Side-chain swaps in a nanobody against NapD

The target was the chaperone NapD from Gammaproteobacteria: MTEILHIASFIVRHREPGASALDDFLTGAPQMQCVARADGRSIVLCEGESETELMQAIDALQALQGVLGVSLVYHHAEPRDELLQEIEP

The starting binder was a nanobody (VHH) of 118 residues: QVQLVETGGGLVQPGGSLKLSCAASGSKGIFNAMGWYRQAPGKQRELVATMLLGGPTLSEDSVKGRFTISRDNAKNTVYLQMNSLKPEDTAVYYCNAVRSSGGLKEYWGQGTQVTVSS

The predicted pose of the binder on its target:
Amino acid sequence: MTEILHIASFIVRHREPGASALDDFLTGAPQMQCVARADGRSIVLCEGESETELMQAIDALQALQGVLGVSLVYHHAEPRDELLQEIEP
Amino acid sequence: QVQLVETGGGLVQPGGSLKLSCAASGSKGIFNAMGWYRQAPGKQRELVATMLLGGPTLSEDSVKGRFTISRDNAKNTVYLQMNSLKPEDTAVYYCNAVRSSGGLKEYWGQGTQVTVSS
Repeated sequence: MTEILHIASFIVRHREPGASALDDFLTGAPQMQCVARADGRSIVLCEGESETELMQAIDALQALQGVLGVSLVYHHAEPRDELLQEIEP
Repeated sequence: QVQLVETGGGLVQPGGSLKLSCAASGSKGIFNAMGWYRQAPGKQRELVATMLLGGPTLSEDSVKGRFTISRDNAKNTVYLQMNSLKPEDTAVYYCNAVRSSGGLKEYWGQGTQVTVSS
């Protein structure tokens, strides 16, 4: 049985204090990672096993102090087995 | 396994242009984000620009209008066109790539020096 992995990118818009709240939150959320930040915007990549998990992530991010909004800017899903393939040496 | 190789750095006069390239090898998958960071002596590494799978970009305000990021996903390559270069752009520029592969993995190149000097 092939599991489907959902990969999403969010832009989190925030005030300056929101950056700290976001970083603290991400420390406890290994499925999410801030991959870029500039000028009150942070890009967060998220892995989830369902669209429900992605929506829960958006809700959690929107609830952080100093966060003004969260936009889903990219989402795709593919079989986990295909994601794990690596080019051998 | 995954290796990021930067090219295109060098010495240029103020107002000049350079184009950086970073090719990824050792991965079959397309990276969820590819971009550029820079670090000047005595300063922390900072984002320059990154491009997400699907096209969206993010860049520092200080480089908007002067630097353009682009990707060729078929070649697993990211580019940074740098125009109107200023002495404050002098730094080591690092390629960065992030991929989901049953965990979020981040990769860095070794860096290429860009020097803007009159």

The site lay mainly on NapD's β-strands, where hydrophobic Ile7, Val35, Ile43 and Leu45 sat among polar residues such as Gln33, Arg41 and Glu47. It extended to the acidic C-terminal stretch around Glu86. The nanobody reached it with its three CDR loops and part of its framework.

All structures and binding effects here were computed, not measured, and may be mistaken. Residues are numbered sequentially along each chain, not by an antibody scheme. Every swap was in the nanobody, and each mutant was compared with the parent sequence, meaning the best design up to that point.

In L58A + E106K, the CDR2 residue Leu58 had packed against NapD's Ala36, Arg37, Ala38, Arg41 and Ile43, while Glu106 in CDR3 had grazed the target's Gln33. The calculation disfavored the mutant. It gave no reliable binding pose, so new contacts could not be read. Shortening the leucine was a plausible cause, but so was the charge reversal.

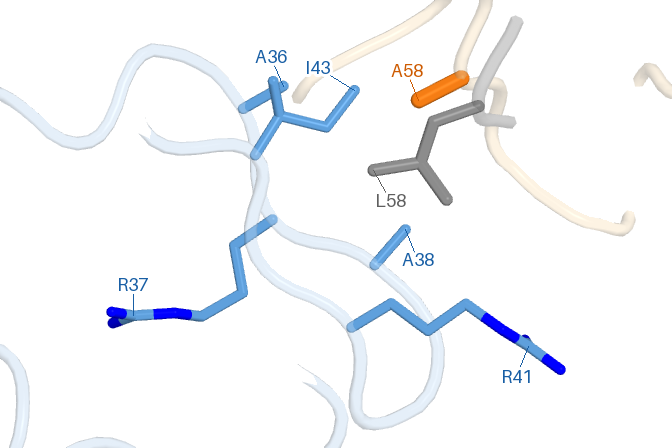
L58A beside NapD's Ala36, Arg37, Ala38, Arg41 and Ile43, with the old side chain gray, the new one orange and target residues blue. Throughout, dashed lines are the polar contacts of just the one model drawn; some don't hold up in repeat predictions, and the text doesn't count them.

G102Y replaced a CDR3 glycine that only brushed the target's Leu5, Glu47, Arg80 and Leu84. Predicted binding was essentially unchanged. The new ring rested on Arg80 and Leu84, an early lesson that added contact need not bring a benefit.

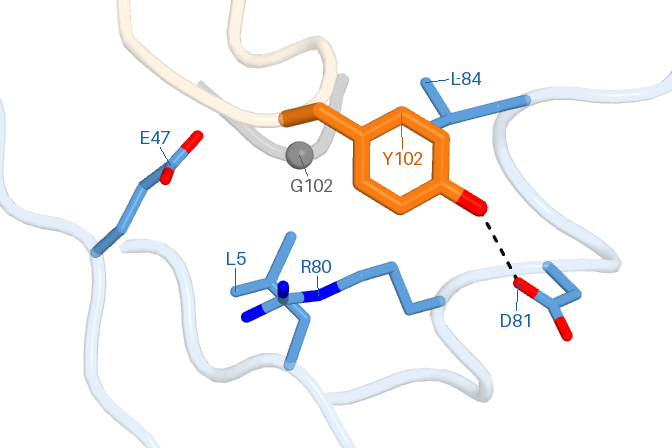
G102Y near NapD's Leu5, Glu47, Arg80 and Leu84.

A33Q + S101A altered Ala33 in CDR1, which had no lasting target contact, and Ser101 in CDR3, which skimmed NapD's Glu47, Leu83 and Leu84. Predicted affinity was lower. The glutamine hydrogen-bonded to the backbone of the target's Val35, and the alanine's backbone bonded to Glu47, while the nanobody's Asp61 stopped packing on NapD's Asp39. These mixed changes did not explain the decline.

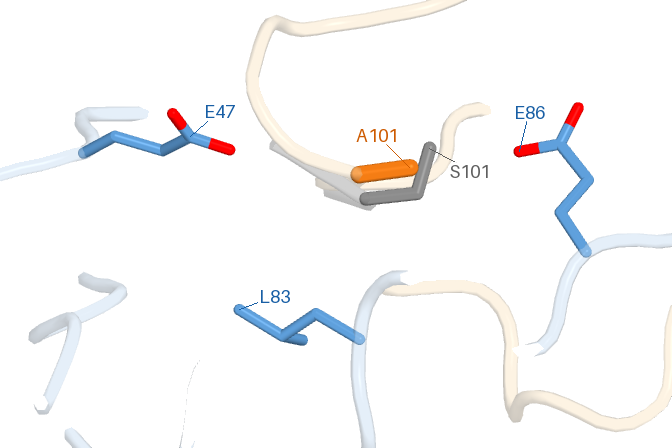
S101A with NapD's Glu47, Leu83 and Glu86.

Gly26 of CDR1, swapped in G26D, had been in faint contact with NapD's Glu86 and Ile87. The calculation showed no real preference. The aspartate found no stable partner, suggesting that this position lay at the fringe of the interface.

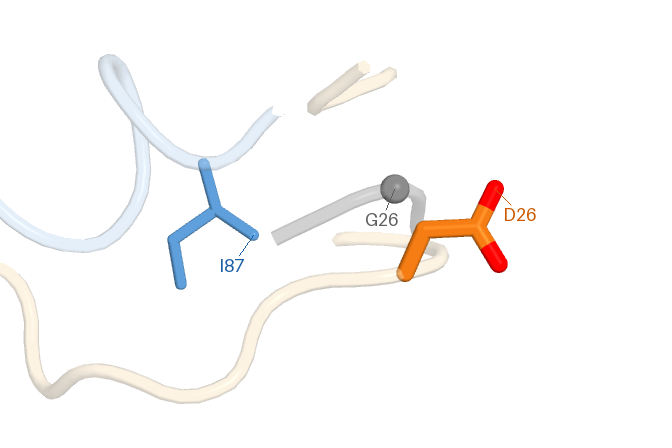
G26D near NapD's Ile87.

K28R + P56A changed Lys28 in CDR1, which leaned on the target's Ile87, and Pro56 in CDR2, which just reached its Val73. Predicted binding improved, and the mutant became the parent sequence. Arg28 packed on NapD's Glu86, both it and the nanobody's Gly29 made backbone-to-backbone hydrogen bonds with that residue, and Ala56 settled against Val73. Either loop may have fitted better, since neither swap was tested alone.

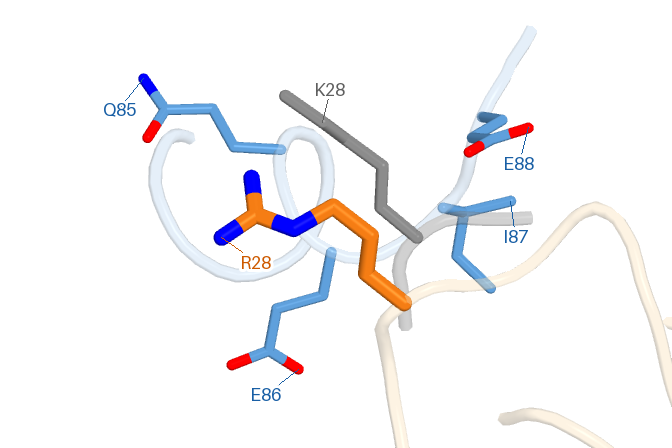
K28R alongside NapD's Gln85, Glu86, Ile87 and Glu88.

T50Y + L58A combined two CDR2 swaps. Thr50 had lightly touched NapD's Ala36 and Ile43, and Leu58 had covered the patch from Ala36 to Ile43. Predicted affinity was far lower. Tyr50 packed on the target's Val35 and Ala36, but Ala58 kept only a trace of contact with Ile43, and backbone bonds to NapD's Glu86 and Asp39 disappeared. Adding bulk at one position while removing it at another may have unseated the nanobody.

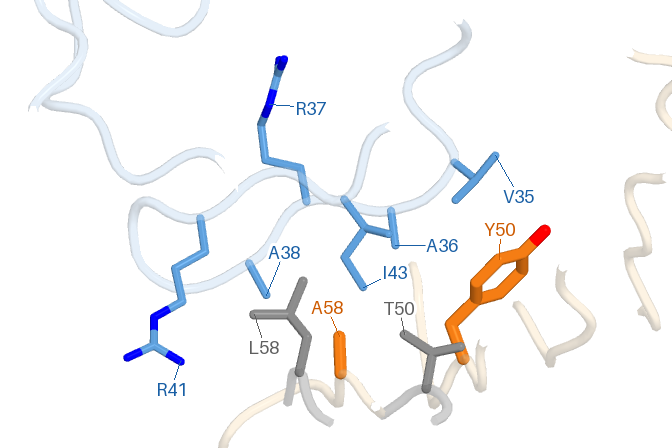
L58A and T50Y against NapD's Val35, Ala36, Arg37, Ala38, Arg41 and Ile43.

G29R gave a long side chain to the CDR1 glycine whose backbone bonded to the target's Glu86. Predicted binding stayed about the same. Arg29 formed a salt bridge with NapD's Glu78 and packed on Glu86, but the backbone bonds from nanobody positions 28 and 29 were lost. Gains and losses perhaps cancelled, and the swap was not kept.

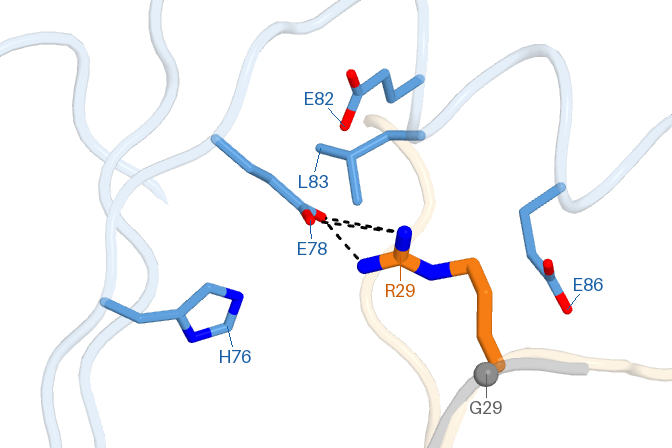
G29R among NapD's Glu78, Glu82, Leu83 and Glu86.

L104I exchanged the CDR3 leucine lying on NapD's Gln33 and Leu45 for its isomer. The calculation favored this mutant, making it the new parent sequence. Ile104 kept those contacts and also reached the target's Glu47. Elsewhere, the nanobody's Ser101 packed on Leu83, and its Ser59 and Asp61 gained polar links to NapD's Arg41. Isoleucine branches closer to the backbone than leucine, which may have seated the loop better on the strands.

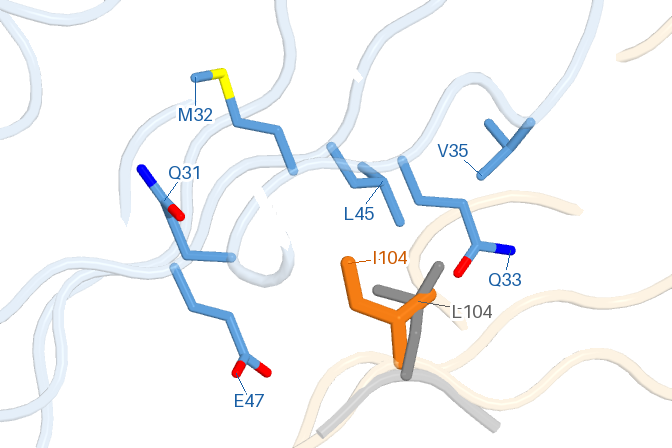
L104I beside NapD's Met32, Gln33, Leu45 and Glu47.

T50F + G54I + A56M + L58I rebuilt much of CDR2. Thr50 had grazed the target's Ala36 and Ile43, Gly54 had grazed Tyr74, Ala56 had rested on Val73, and Leu58 had filled its usual patch. Predicted binding was greatly reduced. Phe50 met NapD's Val35 and Ala36, Ile54 met Val73 and Tyr74, and Met56 added Ile11. Ile58, however, lost Ala36, and the nanobody's Ser59 and Asp61 lost backbone bonds to the target. The extra bulk may have displaced this segment, though no single swap could be blamed.

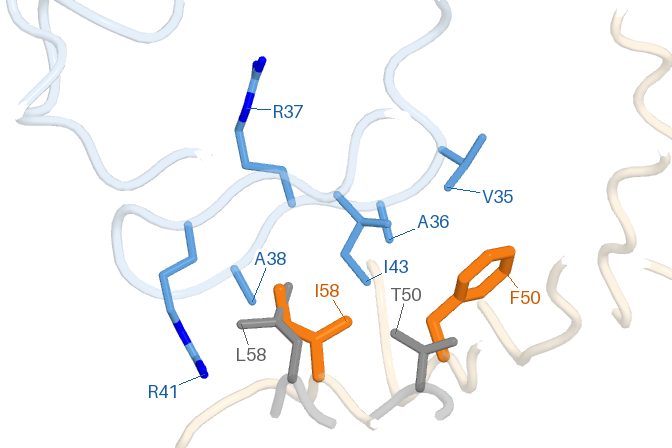
L58I and T50F with NapD's Val35, Ala36, Arg37, Ala38, Arg41 and Ile43.

G29R + S100A + S101G + E106Q spanned CDR1 and CDR3. Gly29 and Glu106 had been only marginally in touch with NapD's Glu86 and Gln33, respectively. Ser100 had packed on Ile7 and Glu47 and hydrogen-bonded to the latter, while Ser101 had bonded to Glu47 through its backbone and packed on Leu83. Predicted affinity was higher, and all four swaps entered the parent sequence.

Arg29 now formed salt bridges with the target's Glu78 and Glu86 and packed on Leu83, and Gln106 hydrogen-bonded to Gln33. Ala100 retained Ile7, and Gly101 retained the backbone bond to Glu47. A more positive binder plausibly suited this acidic surface. Yet G29R alone had made no difference on an earlier parent, so it could not simply be given the credit.

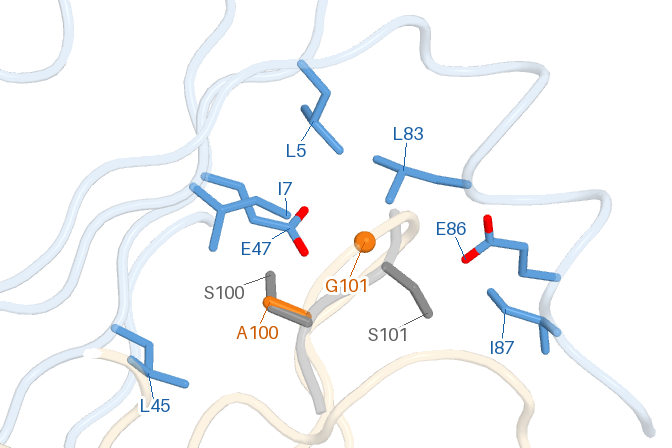
S101G and S100A near NapD's Ile7, Leu45, Glu47 and Leu83.

A56V enlarged the CDR2 alanine resting on the target's Val73. There was no appreciable change in predicted affinity. The valine made only glancing contact with NapD's Ile11 and Val73, so its added carbons apparently found little to bury against.

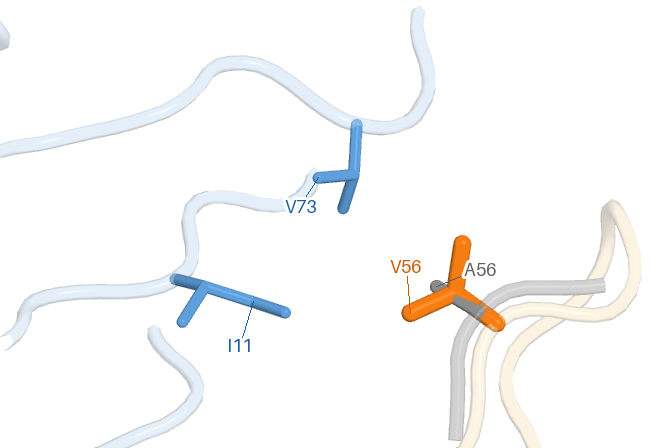
A56V next to NapD's Ile11 and Val73.

In L52I + L53R, the original CDR2 leucines had packed on NapD's Ile43 and Tyr74, respectively. The calculation rated mutant and parent about equally. Ile52 extended its reach to the target's Ile11 and Val73, and Arg53 both packed on and hydrogen-bonded to Tyr74. Preserving the original partners may have mattered more than the additions.

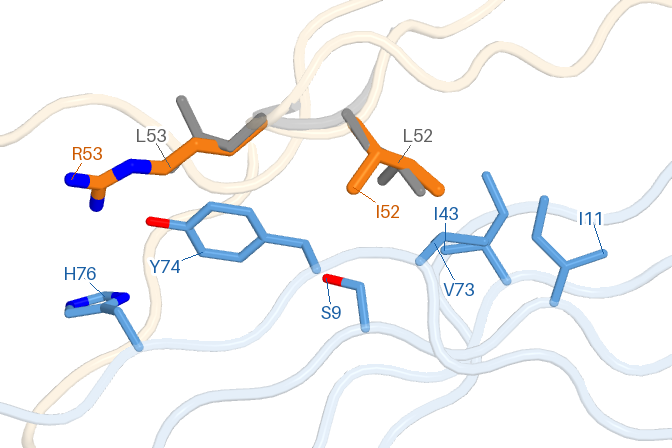
L52I and L53R with NapD's Ile11, Ile43, Val73 and Tyr74.

I104W placed a large ring where isoleucine had packed on the target's Met32, Gln33, Leu45 and Glu47 and made a backbone bond to Gln33. Predicted binding was reduced. Trp104 bonded to the backbone of NapD's Gln31 and reached Cys46, but let go of Met32. The nanobody's Ala100, Gly103 and Gln106 also lost their links to Ile7, Glu47 and Gln33, as if the ring had pushed CDR3 out of place.

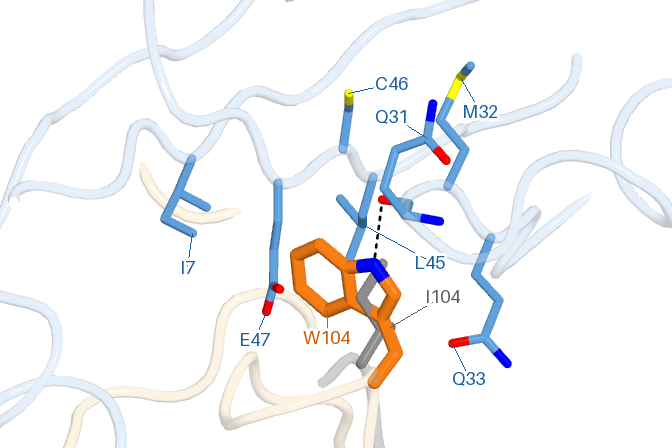
I104W among NapD's Gln31, Met32, Gln33, Leu45, Cys46 and Glu47.

I104L restored the starting residue in place of that same isoleucine, which spanned NapD's Met32, Gln33, Leu45 and Glu47. It was disfavored by the calculation. Leucine packed only on Gln33 and Leu45, and the hydrogen bonds to Gln33 from nanobody positions 104 and 106 were gone. Since the two side chains are equal in size, shape was the likely difference.

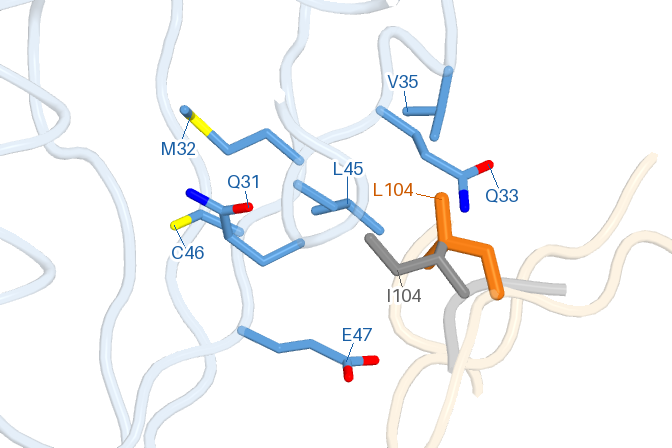
I104L beside NapD's Met32, Gln33, Leu45 and Glu47.

R28K + L52F + G101E + I104M touched all three CDRs. Arg28 by then only brushed the target's Glu86, Leu52 lay on Ile43, Gly101 bonded to Glu47, and Ile104 held the surface around Gln33 and Leu45. Predicted affinity fell sharply. Lys28 packed on NapD's Ile87 and Phe52 added Val35, but Glu101 lost the bond to Glu47, and Met104 lost Met32 and the bond to Gln33. Placing a glutamate beside the target's Glu47 may have caused repulsion, although the swaps' effects could not be separated.

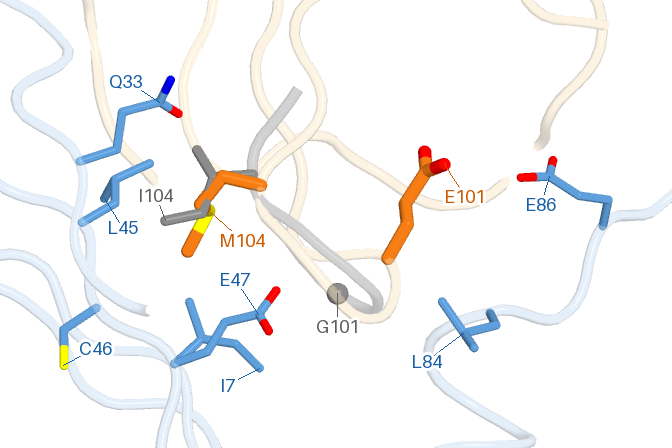
I104M and G101E near NapD's Gln33, Leu45, Cys46, Glu47 and Leu84.

L58F made an aromatic of the CDR2 leucine that sat on NapD's Ala36, Arg37, Ala38, Arg41 and Ile43. The mutant had lower predicted affinity. Phenylalanine touched the same residues, but the nanobody's Ala56 came away from the target's Val73. The flat ring may have fitted less snugly and shifted the loop.

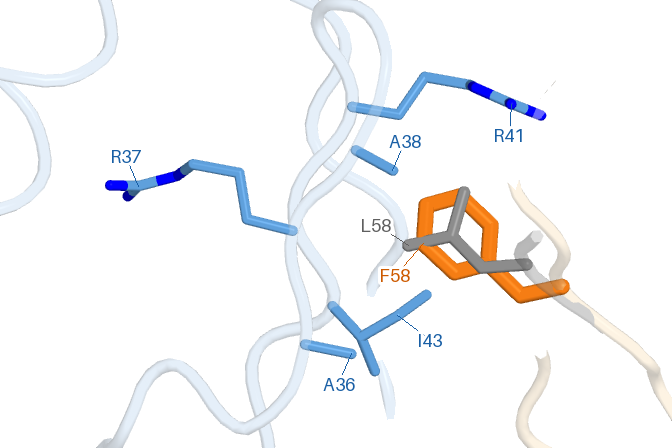
L58F against NapD's Ala36, Arg37, Ala38, Arg41 and Ile43.

N32L replaced the CDR1 asparagine that packed on the target's Leu45. Predicted binding was reduced. The leucine kept that contact and added NapD's Ile7 and Tyr74, seemingly good hydrophobic partners, so the contacts offered no explanation.

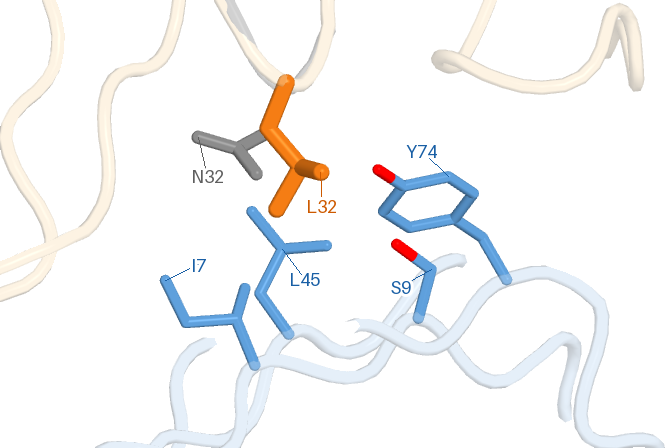
N32L with NapD's Ile7, Ser9, Leu45 and Tyr74.

L53I rebranched the CDR2 leucine lying against NapD's Tyr74. Predicted affinity held roughly level. Isoleucine packed on the same tyrosine, as arginine had, suggesting that this position accepted various side chains able to reach the ring.

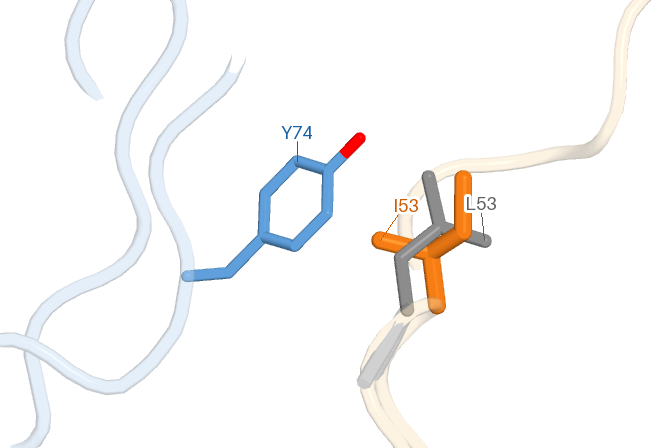
L53I next to NapD's Tyr74.

In R28K + R29K + L58F + Q106Y, Arg28 had grazed the target's Glu86, Arg29 had bridged Glu78 and Glu86, Leu58 had occupied the patch beside Ile43, and Gln106 had bonded to Gln33. The calculation disfavored the combination. Lys28 had no persistent contact, and Lys29 bridged only to NapD's Glu78. Tyr106 kept the bond to Gln33 and added Val35, while Phe58 held its patch and the nanobody's Ala56 again left Val73. L58F had been disfavored alone, so the lysines were not necessarily at fault.

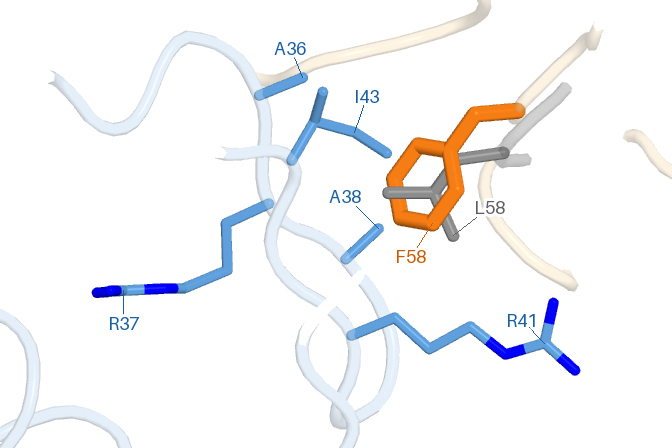
L58F, one swap in this mutant, beside NapD's Ala36, Arg37, Ala38, Arg41 and Ile43.

The best design carried K28R + G29R + P56A + S100A + S101G + L104I + E106Q. Its interface was modelled with confidence, and its predicted binding was much better than at the start.

Its sequence was: QVQLVETGGGLVQPGGSLKLSCAASGSRRIFNAMGWYRQAPGKQRELVATMLLGGATLSEDSVKGRFTISRDNAKNTVYLQMNSLKPEDTAVYYCNAVRAGGGIKQYWGQGTQVTVSS

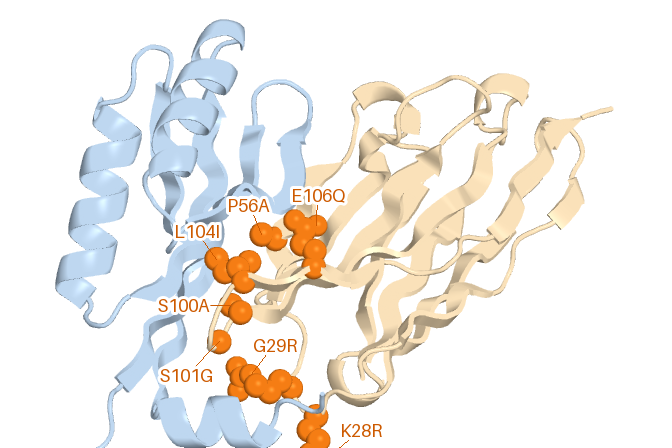
The whole final complex, with NapD pale blue, the nanobody pale orange and side chains that differ from the start as orange spheres.

For this target, the predictions favored two medium-sized aliphatic anchors on the strands. One was isoleucine at nanobody position 104, over NapD's Met32, Gln33, Leu45 and Glu47, where it beat both leucine and tryptophan. The other was leucine at 58, over Ala36 to Ala38, Arg41 and Ile43. Every mutant that replaced it was disfavored, though only phenylalanine was tested alone.

Around these anchors, the favored nanobody had arginine at 29 facing the target's Glu78 and Glu86, small residues at 100 and 101 near Ile7 and Glu47, and glutamine at 106 bonding to Gln33. The evidence supported these as a group, as it did the pair Arg28 and Ala56. The nanobody's Tyr37, Leu47, Asp61 and Val98 also contacted the target but were never varied, while positions 26, 53 and 102 tolerated the swaps tried.

The predictions argued against aromatic rings at either anchor and against leucine in place of the nanobody's Asn32. More tentatively, because these came with other swaps, they argued against an aromatic at 50 and an acid at 101. Extra contacts often brought no predicted gain, and the favored designs kept the anchors seated and their backbone hydrogen bonds to NapD largely intact.